Scientist: The target is a bacterial antibiotic biosynthesis monooxygenase: MSEQKVDVVAHLNAKPGCEDQLRRVLESFVGPTRQEDGCIRYDLFVDLDHPNRFTFIEEWASRNALEKHGQSAHIQEGRKHFPDLLGDPAWVQVAVRIL

The starting nanobody, numbered sequentially, is: QVQLQESGGGLVQAGGSLRLSCAASGQTLGVTNMGWFRQAPGKEREFVALINLYFDITYYADSVQGRFTISRDNAETTVYLQMNSLKPEDTAVYYCAAGSGRGGLTPSAVDYWGQGTQVTVSS

Backbone model:
């Protein structure tokens, strides 16, 4: 497995009227995720002007750590809410730092 | 540097079922959305189904909702399209599509395409 750190930028947009509920679900990810092995950064943002637009900025110690994160119980539980709350498919970029 | 390989197409009678597979190979960590588009003769390529692999969320075109199910293999970067209650209008070449989900559900937003697999539904 690669030991190279990976970064993630994930954009999620709430359906109209679901902004607060989506926010609560996404906020529930932060504490447990920061306790996962290999989680270096896990920060949640809301767009300055658009309260329906949320972004995670993440840093993981390895590809394996990121893969295990996706299988974690708290992520799997939270994603059950997404069909009712997300308006568009999430845009998720997985990247490596180059500078 | 992602290659997509479709399989499972064929000829089926109306009301029947088919299961398509798409296996992704190469540098697949950045493939966070996979799905299917289709193209009938003389028509533009249209969205069928998508799964976000990061959040495990599925999306369907209205025309296939309730008949088609997209799923994935947890151990590999492979997605499946279970197509039930097939109709002659489902006849098309089905293309696997993959990328980061940027740009939504249009063909121009797709980063990687498969070669396509023919599905023919006879009346």
């Amino acid at each position: 497995m690669s030991e190279q750190k990976v970064d993630v930028v994930a954009h999620l947009n709430a359906k109209p009227g679901c902004e607060d509920q989506l926010r609560r679900v996404l906020e529930s990810f932060v504490g447990p995720t920061r306790q996962e092995d290999g989680c270096i950064r896990y920060d949640l943002f809301v767009d300055l002007d658009h309260p329906n637009r949320f972004t995670f900025i993440e840093e993981w110690a390895s590809r394996n750590a990121l893969e295990k994160h996706g299988q974690s119980a708290h992520i799997q539980e939270g994603r059950k809410h997404f069909p009712d709350l997300l308006g568009d498919p999430a845009w998720v970029q997985v990247a490596v730092r180059i500078l | 540097q992602v290659q997509l390989q479709e399989s499972g197409g064929g000829l089926v009678q109306a009301g029947g079922s088919l299961r398509l597979s798409c296996a992704a190979s190469g540098q697949t960590l950045g493939v966070t959305n996979m799905g299917w588009f289709r193209q009938a003769p003389g028509k533009e390529r249209e969205f069928v189904a998508l799964i976000n692999l990061y959040f495990d969320i599925t999306y369907y075109a209205d025309s296939v909702q309730g008949r088609f199910t997209i799923s994935r293999d947890n151990a590999e970067t492979t997605v499946y399209l279970q197509m039930n209650s097939l109709k002659p209008e489902d006849t098309a070449v089905y293309y696997c599509a993959a990328g980061s989900g940027r740009g939504g559900l249009t063909p121009s937003a797709v980063d990687y395409w498969g070669q396509g697999t023919q599905v023919t539904v006879s009346s």

Colleague: All structures and outcomes here are a model's predictions, plausible but untested by experiment.

Scientist: What does N52L+F55Y do in the binder's CDR2?

Colleague: It is predicted to weaken binding greatly. In the starting design, our reference, N52 hydrogen-bonds to the target's A90 backbone, and F55 nestles among target A10, L12, F82, A90 and V92. The mutant cannot be placed reliably. Leucine's side chain cannot hydrogen-bond, and tyrosine brings a hydroxyl to a greasy patch, so either could be responsible.

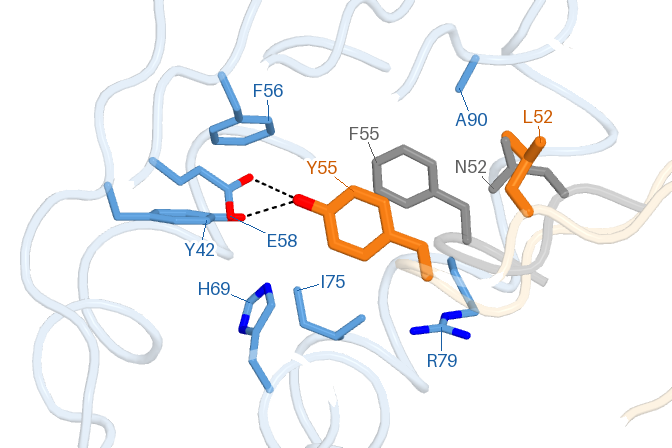
N52L+F55Y near target H69, R79 and A90, with old side chains gray, new ones orange and target residues blue. These views use one predicted model apiece and draw its polar contacts as dashes; the text counts only contacts that most of the models share.

Scientist: And Y54K, in the same loop?

Colleague: That is predicted to be strongly deleterious. Y54 touches target V8, L66 and V92 and hydrogen-bonds to E58. Lysine could in principle pair with that glutamate, but no dependable complex emerges, suggesting that positive charge alone is insufficient.

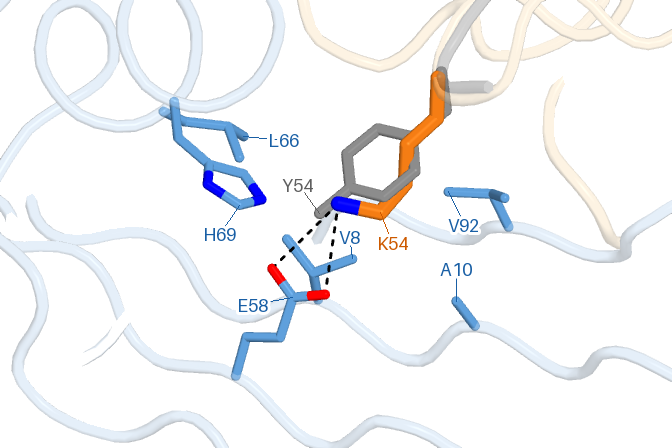
Y54K with target V8, E58, L66 and V92.

Scientist: What about L50A+I57P, also in CDR2?

Colleague: The pair is predicted to be neutral, so the reference stands. The short alanine loses L50's contact with target P89, while position 57 trades target F82 for L86. Neither original side chain seems essential.

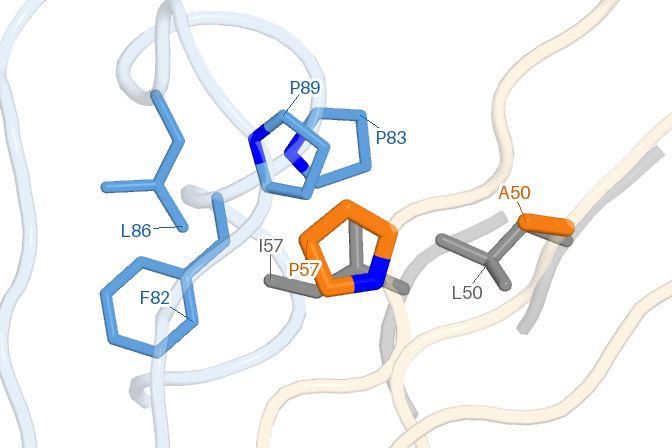
L50A+I57P with target F82, L86 and P89.

Scientist: How does T32V+N52S fare?

Colleague: Predicted binding diminishes sharply. T32 in CDR1 rests against target V92 and hydrogen-bonds to its backbone, as N52 does to A90's. Valine lacks the hydroxyl and serine is shorter than asparagine, so both bonds may suffer, though the mutant's placement is uncertain.

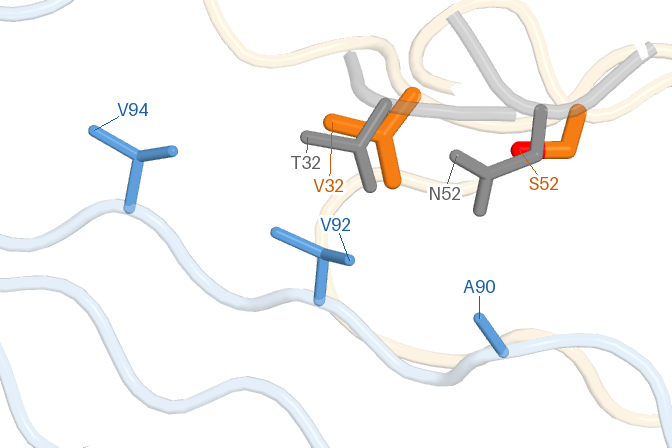
T32V+N52S with target A90 and V92.

Scientist: And L29I+S100I, in CDR1 and CDR3?

Colleague: They are predicted to weaken binding severely. Binder L29 lies against target R63 and V94, while S100 hydrogen-bonds to target W91 and pairs backbones with V92. Isoleucine branches close to the backbone and might crowd either site, but there is no trustworthy structure to tell.

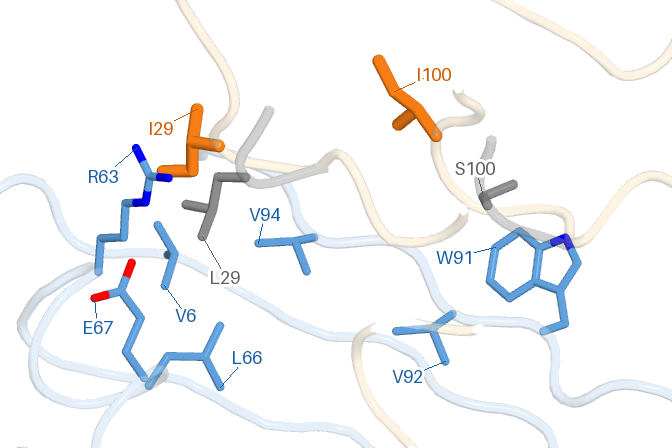
L29I+S100I with target R63, W91, V92 and V94.

Scientist: What happens with L105Y in CDR3?

Colleague: Predicted binding is essentially unchanged, and leucine stays. Both side chains lean on target P89, which apparently accepts an aliphatic or aromatic partner.

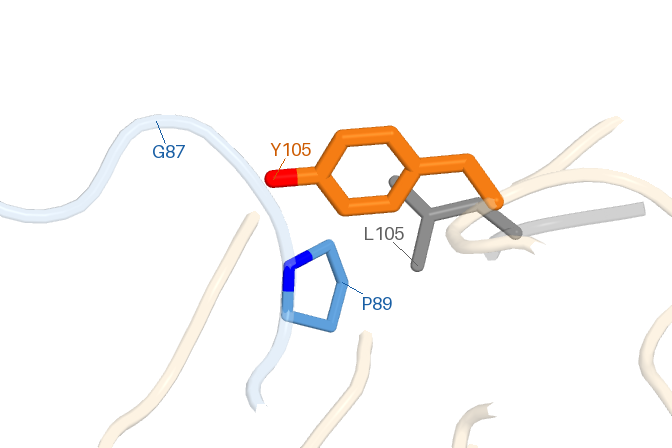
L105Y with target G87 and P89.

Scientist: What about Y54T+F55W?

Colleague: It is predicted to be highly deleterious, with no convincing bound arrangement. Threonine is probably too short to replace Y54's bond to target E58 or its hydrophobic packing. Tryptophan enlarges the ring facing target L12 and F82, but its own effect cannot be separated.

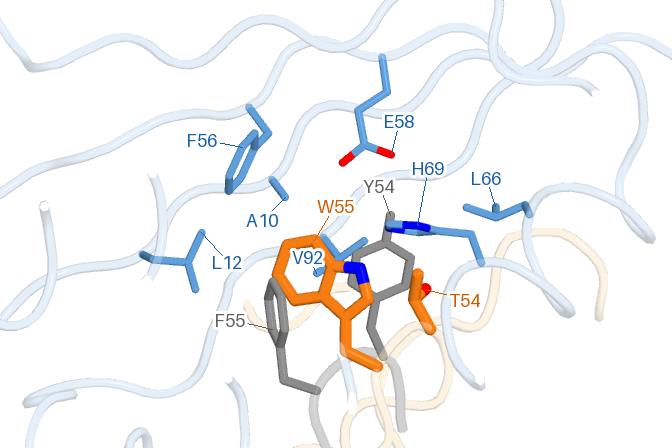
Y54T+F55W with target L12, E58, L66 and V92.

Scientist: And L29F+F55W?

Colleague: This is predicted to strengthen binding and becomes the reference. Binder F29 keeps leucine's partners, target R63 and V94. W55 retains target L12 and F82, gives up A10, A90 and V92, reaches the target's own F29, and makes a backbone hydrogen bond to R79. Larger rings may fill these sites better, though neither earns separate credit. The result also points toward Y54T as the previous mutant's problem.

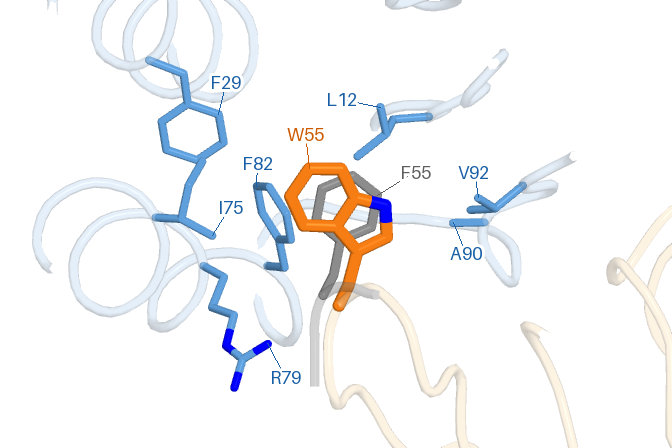
F55W with target L12, F29, R79 and F82.

Scientist: How about F29E+I57L?

Colleague: Binding is predicted to diminish. Binder E29 makes a backbone hydrogen bond to target R63 but loses the ring's packing against R63 and V94. L57 keeps target F82 and adds P83, while binder Y59 loses its bond to the target's D88 backbone. Losing hydrophobic surface at 29 is a plausible cause.

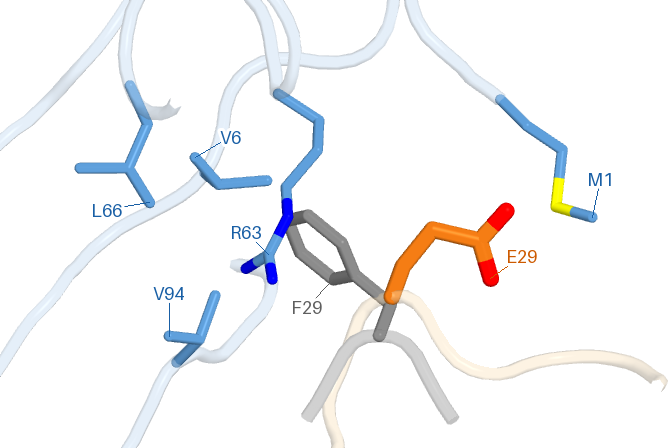
F29E with target R63 and V94.

Scientist: What does Y54L+R102K do?

Colleague: It is predicted to weaken binding greatly, leaving the complex poorly defined. Leucine cannot reproduce Y54's hydrogen bond to target E58, and lysine lacks the flat guanidinium that may help R102, in CDR3, lie against target W91. Either loss could matter.

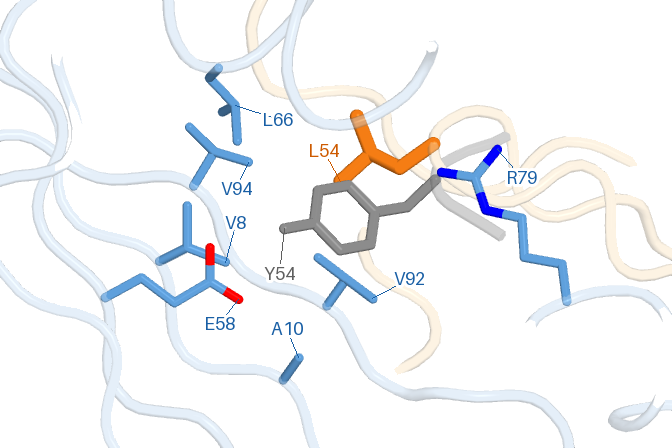
Y54L with target V8, E58, L66 and V92.

Scientist: And Y54R+I57L?

Colleague: The pair is predicted to boost binding, and both join the reference. R54 gives up target V8 and L66 but keeps V92, forms a salt bridge with E58 and hydrogen-bonds to H69. L57 again adds target P83. Binder W55 gains target A90 and V92 while leaving F29, binder G101 replaces S100 in bonding to target W91, and Y59 loses its bond to target D88.

Arginine's reach and multiple hydrogen-bond donors may suit E58 where lysine does not. However, Y54K sits in a different background, and I57L may contribute here.

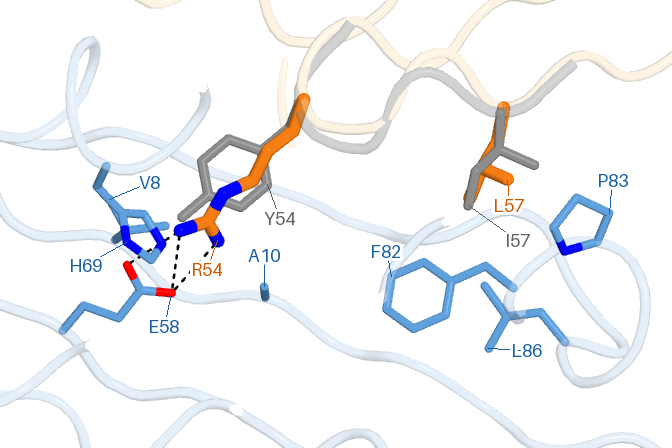
Y54R+I57L with target E58, H69, F82 and P83.

Scientist: What about Y59R in CDR2?

Colleague: That is predicted to be strongly deleterious. In this reference, Y59 covers target P89 and hydrogen-bonds to the A90 backbone. Arginine still touches P89 but bonds to the G87 backbone instead. Binder L57 shifts from target P83 to L86, binder F29 loses target L66, and G101 loses its backbone pairing with target V92. The tyrosine may therefore help seat the whole binder.

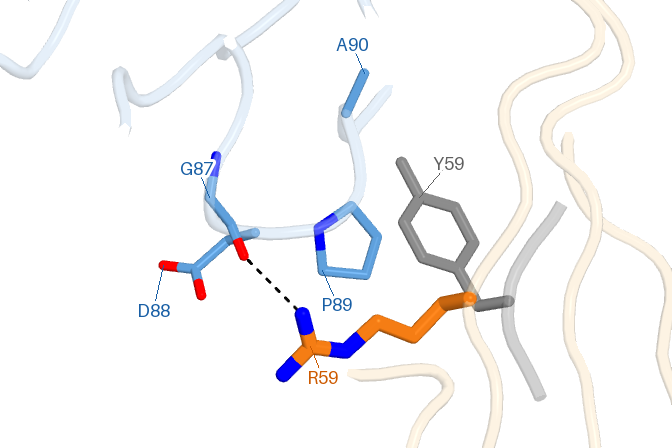
Y59R with target G87, P89 and A90.

Scientist: How does T32L+L57F come out?

Colleague: It is predicted to diminish binding drastically, with no reliable placement. Leucine removes the hydroxyl that T32 can offer the target's V92 backbone, and phenylalanine may be too bulky for L57's spot against target F82 and P83. Their shares are unresolved.

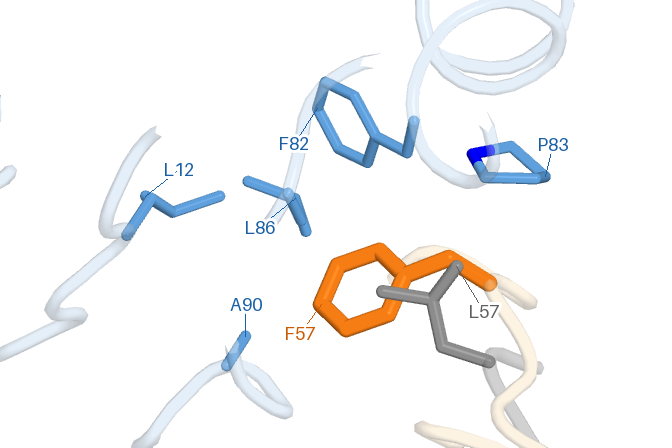
L57F with target F82, P83 and L86.

Scientist: And G99F in CDR3?

Colleague: It is predicted to be beneficial and enters the reference. Glycine makes no consistent contact, whereas phenylalanine lies against target W91. Binder N33 and L50 also close around W91, and N33 bonds to the target's A90 backbone. Enclosing the indole apparently outweighs losing R54's hydrogen bond to target H69 and G101's bonds to target W91 and V92.

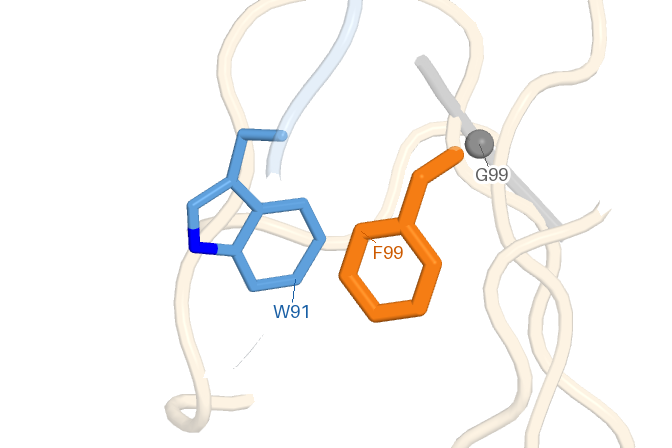
G99F with target W91.

Scientist: What happens with D56R+R102K?

Colleague: Predicted binding weakens sharply. D56 in CDR2 forms a salt bridge with target R79, and arginine puts like charges together instead. K102 touches target W91, which R102 no longer steadily does, while binder L105 loses that contact. Repulsion is the likeliest cause, although the mutations are not separated.

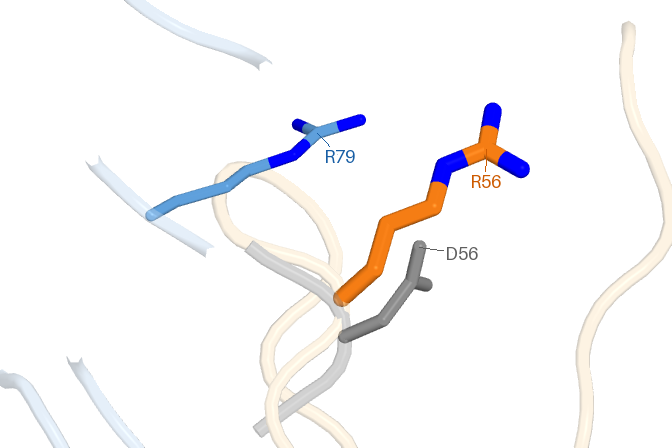
D56R with target R79.

Scientist: And N33Y+G104D, in CDR1 and CDR3?

Colleague: The combination is predicted to be deleterious. Y33 keeps the bond to the target's A90 backbone but rests on A90 instead of W91. G104 only grazes target W91, and aspartate finds no lasting partner. Binder L50 loses target P89 and W91, and N52 loses its A90 bond, perhaps displaced by the larger tyrosine. Gains by binder R54, D56 and R102 with target H69, R79 and W91, respectively, seem not to compensate.

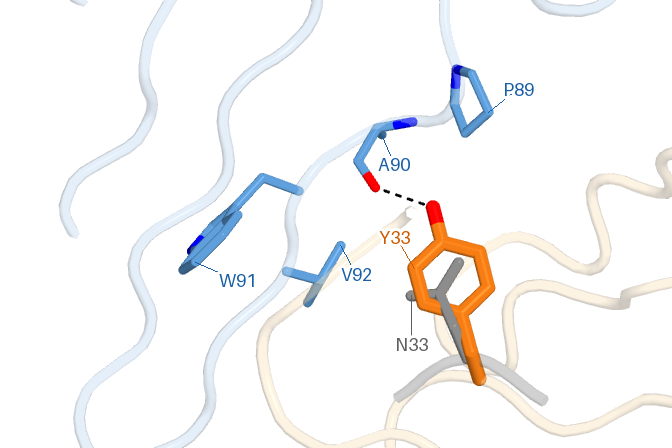
N33Y with target P89, A90 and W91.

Scientist: What about L57Y+G101M?

Colleague: It is predicted to weaken binding severely. L57 fits against target F82, P83 and L86, while G101 in CDR3 just brushes target V92 and Q93. Added bulk could disturb either site, but the mutant's structure is too uncertain to say.

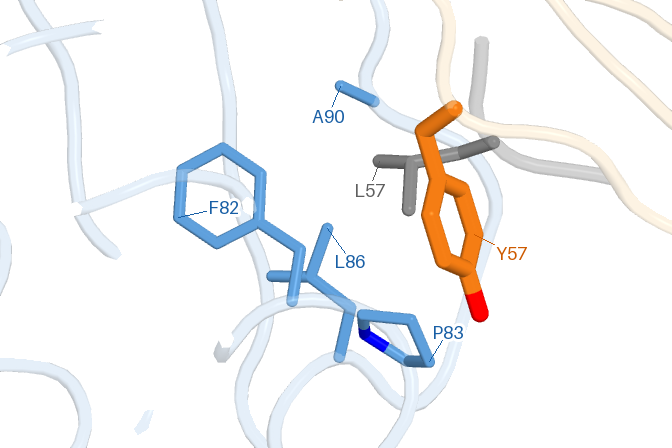
L57Y with target F82, P83 and L86.

Scientist: Which design is best overall?

Colleague: The one carrying L29F+Y54R+F55W+I57L+G99F, which is predicted to bind far more strongly than the start: QVQLQESGGGLVQAGGSLRLSCAASGQTFGVTNMGWFRQAPGKEREFVALINLRWDLTYYADSVQGRFTISRDNAETTVYLQMNSLKPEDTAVYYCAAFSGRGGLTPSAVDYWGQGTQVTVSS

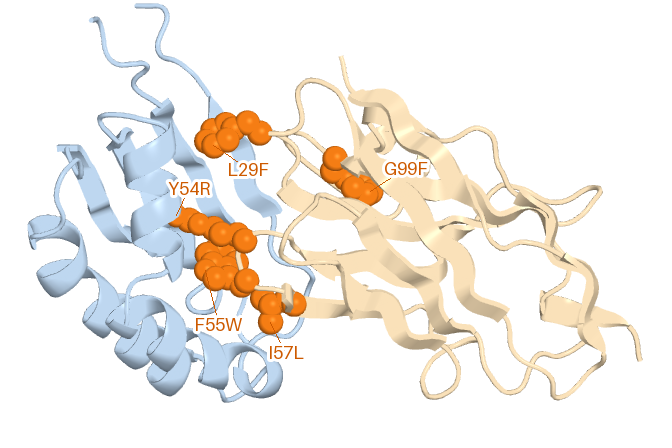
The final complex, with the target pale blue, the binder pale orange and side chains that differ from the start as orange spheres.

Scientist: So what does this target want from a binder?

Colleague: The predictions favor small polar residues, binder T32, N33 and N52, that hydrogen-bond to the target backbone at A90 and V92. Around them they favor hydrophobic packing: binder F29 against target R63 and V94, W55 against L12 and F82, L57 against F82, P83 and L86, Y59 against P89, and F99 against W91. Complementary charges complete the interface, with binder R54 facing target E58 and D56 facing R79. Of the retained mutations, only G99F shows its predicted benefit in isolation.

Binder positions 50 and 105 appear tolerant. The predictions argue directly against lysine at 54 and arginine at 59. Less certainly, because the mutations come in pairs, they disfavor replacing the backbone-bonding residues, shortening 54, or placing negative charge at 29, positive charge at 56 or an aromatic ring at 57.